Sequence changes in a minibinder against a Cytophagales cupin domain-containing protein

The target is a cupin domain-containing protein from Cytophagales.

Target sequence: MEINAQNKIVRNELQNINVEKREVSLIRIVEIEFQAGQNAPLHNHPCPIVGQIVSGTCLVQIDGENPQFLKSGDTFYEPANTQIIHFDNYSQTEPMKFIAYYLTNGEKDLTEILETKEK

Starting binder sequence: SRRRFTRAELERIMVGALLMLFGGEMSEEAEEGMKEIEKDYGEEVKEVSRQTREALRKAKSEEEREKVFLESFAKLEAIARKILEDQERQ

Folding the sequences together gives this model.
Amino acid sequence: MEINAQNKIVRNELQNINVEKREVSLIRIVEIEFQAGQNAPLHNHPCPIVGQIVSGTCLVQIDGENPQFLKSGDTFYEPANTQIIHFDNYSQTEPMKFIAYYLTNGEKDLTEILETKEK
Amino acid sequence: SRRRFTRAELERIMVGALLMLFGGEMSEEAEEGMKEIEKDYGEEVKEVSRQTREALRKAKSEEEREKVFLESFAKLEAIARKILEDQERQ
Repeated sequence: MEINAQNKIVRNELQNINVEKREVSLIRIVEIEFQAGQNAPLHNHPCPIVGQIVSGTCLVQIDGENPQFLKSGDTFYEPANTQIIHFDNYSQTEPMKFIAYYLTNGEKDLTEILETKEK
Repeated sequence: SRRRFTRAELERIMVGALLMLFGGEMSEEAEEGMKEIEKDYGEEVKEVSRQTREALRKAKSEEEREKVFLESFAKLEAIARKILEDQERQ
């Protein structure tokens, strides 16, 4: 008779991110939902952000990188002080939801919208 | 004189134009930028658009459509690099 082995904890590394050394004294965790077809404006953040797509499909492009599609369960990283070219709900029919973790050190404004030239 | 674009502006405009080909709406920002780009690069952009529509007709899954998107973006990125290079020469 063989005793059943106990199930081992399974660990899957989703992402491994090198972040500039910095102090983090306050983490803000925000659940965000984009309506169908909703796009973020061009923006940046004064702190690094990590997060995970809960549902839907996100088109993301960090300045200097190629765009990519993120699906439910995929993680993402937005470097501090780096332009976010696109962070968009790719679907024209379904919402997209994600959780963002802002790794802050007391910054009050977590997103700076960058204007595109109009004239 | 010609509007001068940053790399980020061009990429937002071009991704916006692609999203429209995939069934979305083009923002005012993307429409204005694309009109300006088309003044000197209209034939190149039009060719990418034709290739994208053809590839989309053949795509049979959302995964294939996303691949078409990324491939078409690479073609538009080449145009964006040319625009930036041309701006440096002016």

All structures and effects described here are computational predictions, evaluated at the binding interface, rather than measurements.

With E62I+E66I+F73D in place, the target is predicted to be engaged far worse than by the baseline (the best design so far, here the starting binder). In the baseline, binder E62 hydrogen-bonds to target Y90, E66 touches target F69 and forms a salt bridge with K71, and F73 rests on target P67. The mutant has no reliable pose. Removing two polar interactions and charging a nonpolar contact could each contribute.

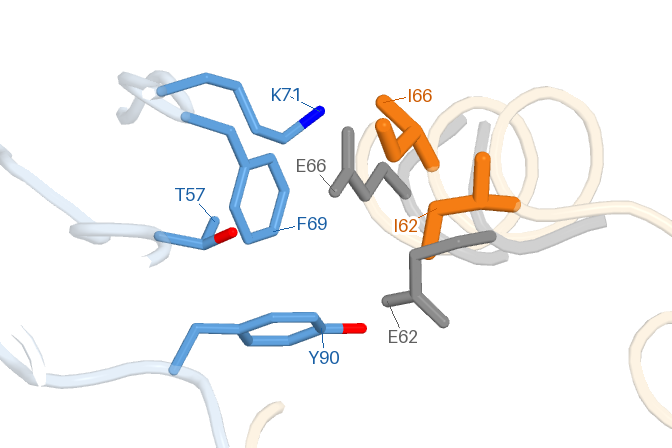
E62I and E66I overlaid on the baseline pose, with old side chains gray, new ones orange, and target T57, F69, K71 and Y90 blue. Dashes in these pictures mark polar contacts in a single prediction; some don't hold up in repeat predictions, and the text doesn't count them.

In silico, G24I should leave affinity about the same. Binder G24, in a loop, only grazes target Q92, whereas isoleucine lies against Y90 and Q92, and binder E29 gains contact with target K117. The added contact brings no evident benefit, and the change is not kept.

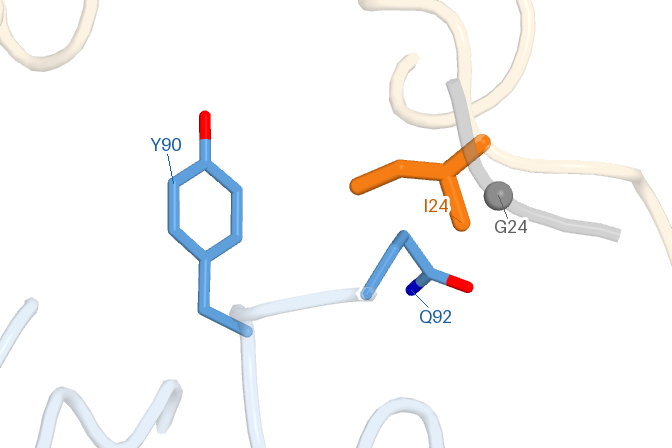
G24I beside target Y90 and Q92.

Under R3I+G24K+E66N, predicted binding is worse. The binder loses a marginal contact between R3 and target K117, while its K24 hydrogen-bonds to the target N89 backbone and touches Q92. Binder N66 still meets target F69 but cannot form the K71 salt bridge, a loss that may outweigh the new hydrogen bond.

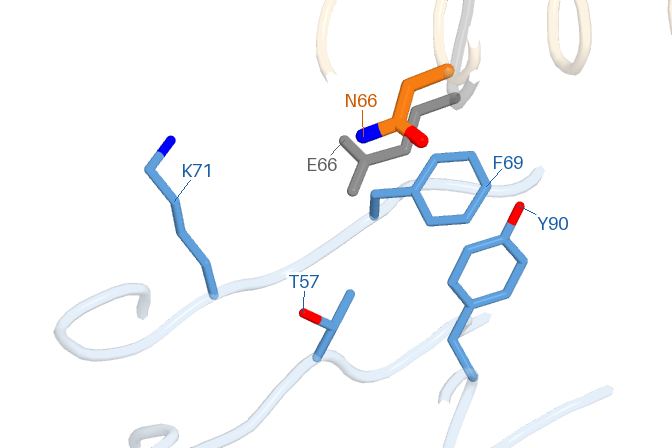
E66N beside target T57, F69, K71 and Y90.

R12A+F69L+F73Y amounts to a large downgrade in predicted binding. Binder R12, on helix 1, hydrogen-bonds to the backbone of target A40 and I85 and lies against P41, L42, I85 and H86. Alanine has neither that reach nor those side-chain donors. On helix 3, the other changes alter the rings that meet target L59, F69, Y90 and P67. No dependable pose emerges, and the effects cannot be separated.

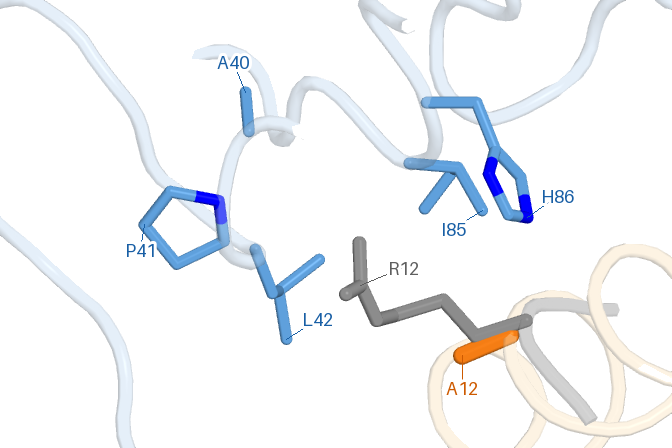
R12A overlaid on the baseline pose, with target A40, P41, L42, I85 and H86.

Bearing E66N alone, the binder is expected to bind less strongly. Its placement is uncertain, but the shorter, neutral asparagine cannot reproduce the charge pairing of E66 with target K71, which plausibly explains the decline.

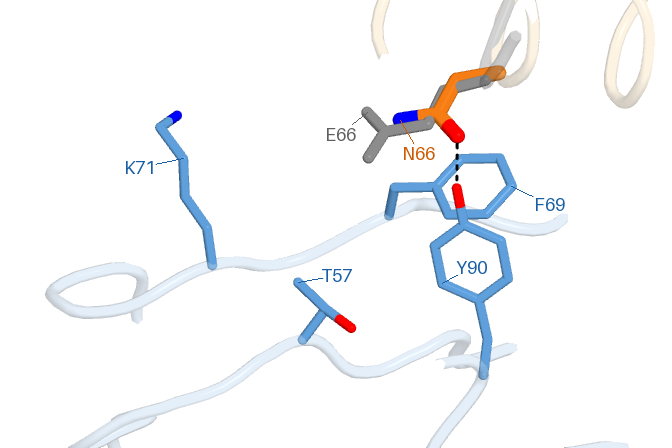
E66N with target T57, F69, K71 and Y90.

With E9P+F22W+F69Y in place, modelled engagement is far worse. In the baseline, binder E9 brushes target T116 and K117, F22 meets target Y90, and binder F69 sits against target L59, F69 and Y90. Proline may distort helix 1 and the enlarged aromatics may not fit, although no trustworthy pose is available to confirm either idea.

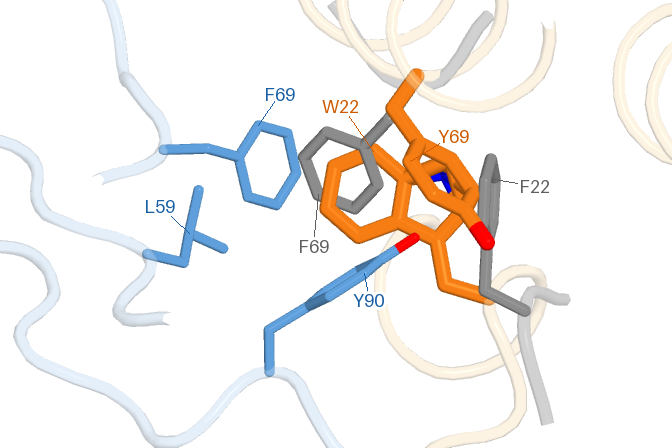
F22W and F69Y overlaid on the baseline pose, with target L59, F69 and Y90.

In silico, E9S+R12Y+E66D should lower affinity sharply. The mutant cannot be placed reliably. Serine replaces a marginal contact, tyrosine is unlikely to reproduce the hydrogen bonds from binder R12 to the target backbone, and aspartate keeps the charge at position 66 but may fall short of target K71.

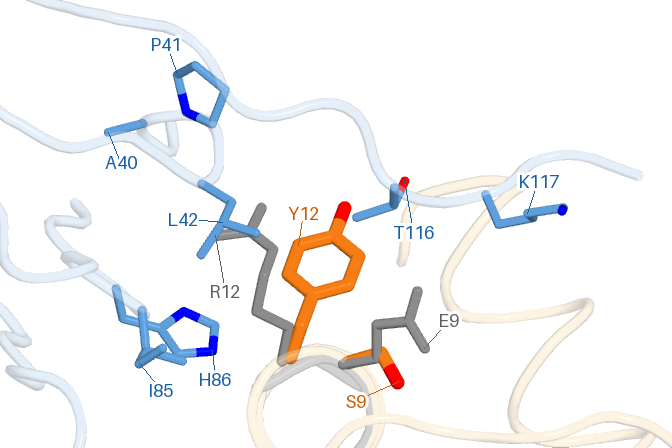
R12Y and E9S overlaid on the baseline pose, with target A40, P41, L42, I85, H86, T116 and K117.

Under E25Q, computed binding is essentially unaffected. This binder loop residue only skims target Q92 as either acid or amide, so its charge appears unimportant. The starting design remains the baseline.

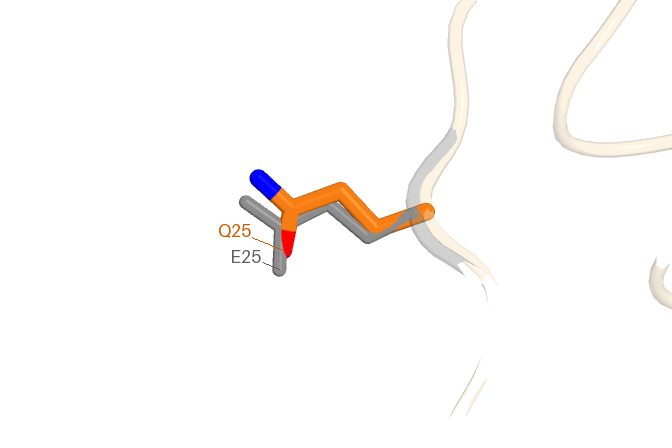
E25Q, with no target residue near enough to be drawn.

F69L represents a large downgrade in predicted binding. The binder's phenylalanine contacts a hydrophobic patch formed by target L59, F69 and Y90, and leucine yields no convincing pose. Since leucine is also nonpolar, the size and flat face of the ring probably matter. This change alone could account for the poor showing of R12A+F69L+F73Y.

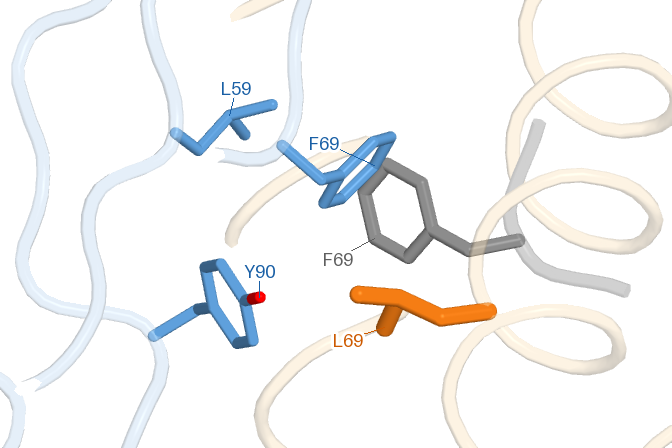
Binder F69L beside target L59, F69 and Y90.

Bearing E66H, the binder is predicted to bind less strongly. The pose is unresolved, but histidine, like asparagine, removes the negative charge facing target K71, again suggesting that the salt bridge is useful.

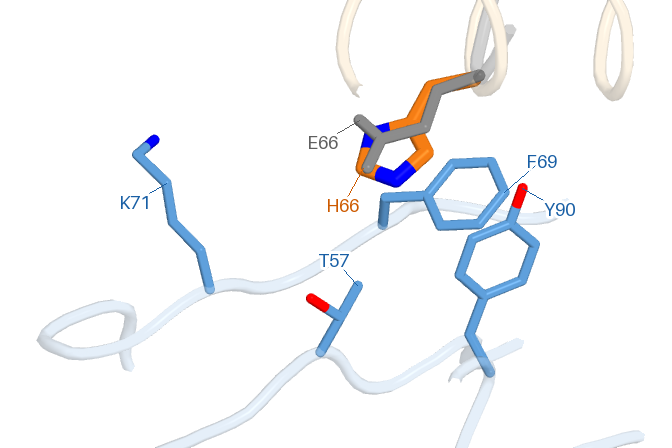
E66H beside target T57, F69, K71 and Y90.

With E25L+F73G in place, predicted engagement is far worse. No reliable pose is found. Because binder E25 hardly reaches the target, suspicion falls on glycine, which removes the ring covering target P67 and may destabilize helix 3, though its effect is not isolated.

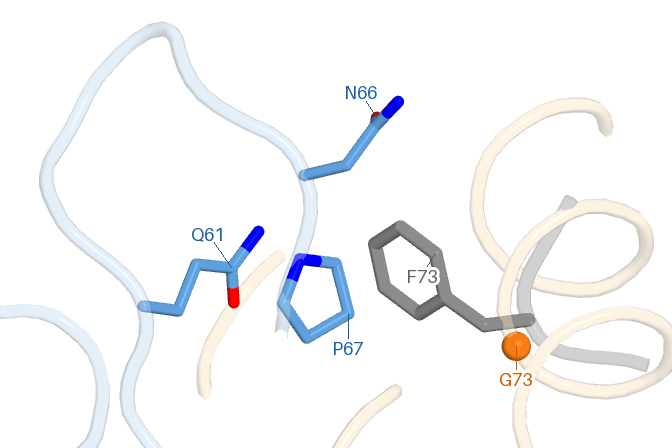
F73G overlaid on the baseline pose, with target Q61, N66 and P67.

In silico, L19Y should raise affinity substantially. On helix 1, binder L19 contacts target L59 and Y90. Tyrosine preserves both contacts and also reaches target D88, forming a hydrogen bond. Its ring and hydroxyl appear well matched to a hydrophobic patch bordered by an acid. Elsewhere, binder A8 gains contact with target L42, and R12 no longer rests against target I85. This mutant becomes the baseline.

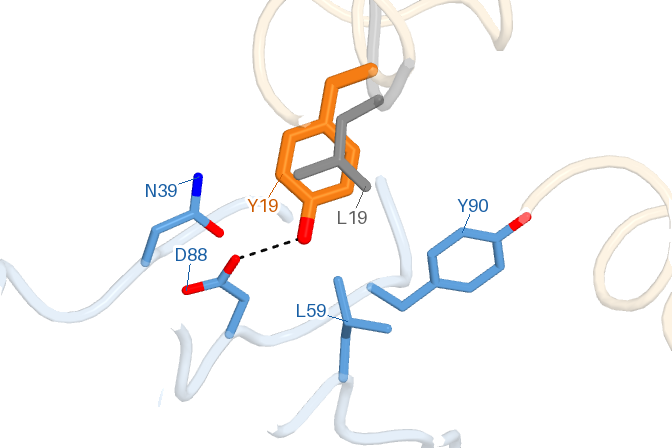
L19Y beside target N39, L59, D88 and Y90.

Under G23Q+E66Q, modelled binding is better than that of the new baseline. Binder G23 has no persistent target contact, whereas Q23 hydrogen-bonds to target Q92 and the Y90 backbone and lies against both residues. Binder Q66 still touches target F69 but gives up the K71 salt bridge, while binder E32 gains one with target K117. Given the earlier losses at position 66, Q23 plausibly supplies the benefit, but neither change is tested alone. Both are carried forward.

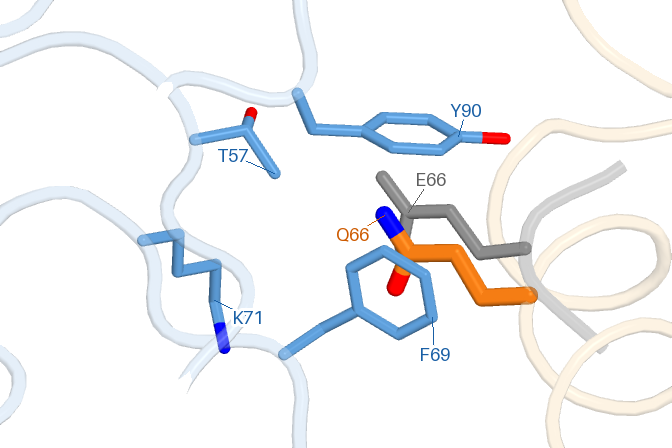
E66Q beside target T57, F69, K71 and Y90.

F73Y can be regarded as roughly neutral for predicted binding. The ring stays on target P67, and the new hydroxyl hydrogen-bonds to target Q61. However, binder E11 loses its own hydrogen bond to Q61, and Y19 loses contact with target L59, so gains and losses may cancel. The baseline is unchanged.

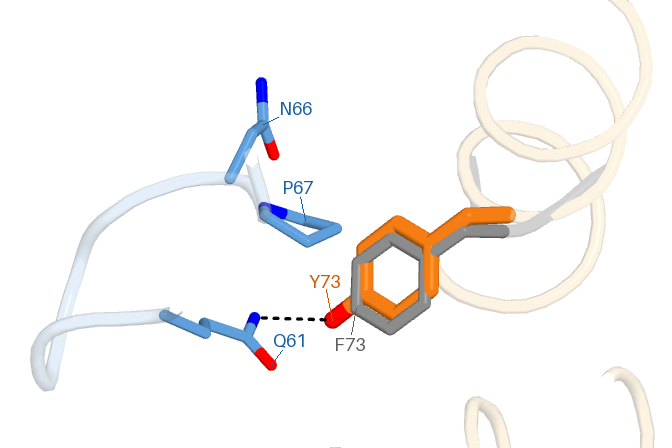
F73Y beside target Q61, N66 and P67.

Bearing A17S+E25Q+F73Y, the binder is expected to bind more strongly. Binder position 17 makes no lasting contact before or after, and position 25 still only skims target Q92. Y73 touches target N66 and P67 and hydrogen-bonds to Q61, and this time binder E11 keeps its bond too. Binder T6 gains a hydrogen bond to the target T116 backbone, while R12 and Y19 lose contact with target H86 and L59, respectively. E25Q and F73Y are each about neutral alone, and the contacts do not fully explain the combined gain. All three changes enter the baseline.

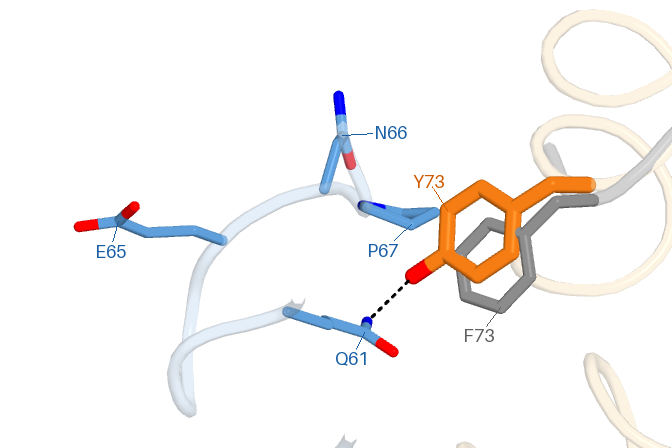
F73Y beside target Q61, E65, N66 and P67.

With E9Q+Q66Y+Y73L in place, the target is predicted to be engaged far worse than by the baseline. Binder Q9 keeps the contacts with target T116 and K117 and adds a hydrogen bond to the T116 backbone, but binder T6 and E29 lose their bonds to that residue. Y66 extends from target F69 onto T57 and Y90, while L73 retains target P67 but loses N66 and the Q61 hydrogen bond. Binder R12 regains target H86, and V15 and Y19 contact target L59. The added packing apparently fails to offset the lost hydrogen bonds and the missing ring at position 73, and the changes are discarded.

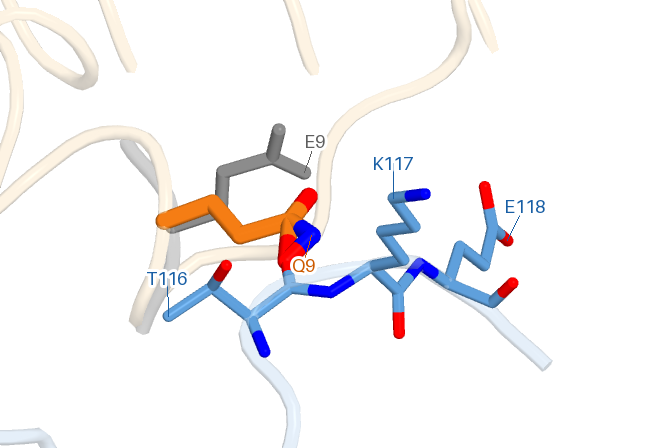
E9Q beside target T116, K117 and E118.

The best design overall is A17S+L19Y+G23Q+E25Q+E66Q+F73Y, which has a confidently modelled interface and is predicted to bind far better than the starting binder.

Final binder sequence: SRRRFTRAELERIMVGSLYMLFQGQMSEEAEEGMKEIEKDYGEEVKEVSRQTREALRKAKSEEERQKVFLESYAKLEAIARKILEDQERQ

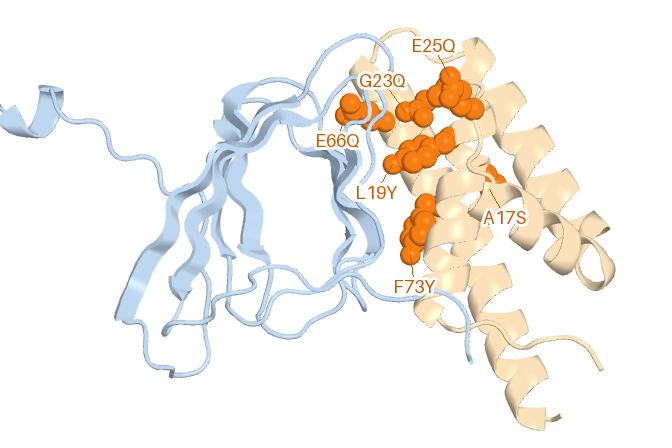
The final complex, with the target pale blue, the binder pale orange, and side chains that differ from the start as orange spheres.

The predictions favor a binder that covers target L59, F69 and Y90 with aromatic rings and forms hydrogen bonds around them. The clearest preferences are phenylalanine at binder position 69 and tyrosine at 19, reaching target D88. Combined changes lend less direct support to arginine at 12 for the target A40 and I85 backbone, glutamine at 23 for target Y90 and Q92, and an aromatic at 73 over target P67, ideally with binder E11 still bonded to target Q61. At position 66, glutamate is favored over asparagine or histidine, while glutamine is accommodated alongside Q23.

The predictions disfavor leucine at binder position 69, as well as combinations that remove R12 or the ring at 73 or put proline in helix 1. Adding nonpolar bulk at loop position 24 or removing the charge at 25 offers no evident gain on its own.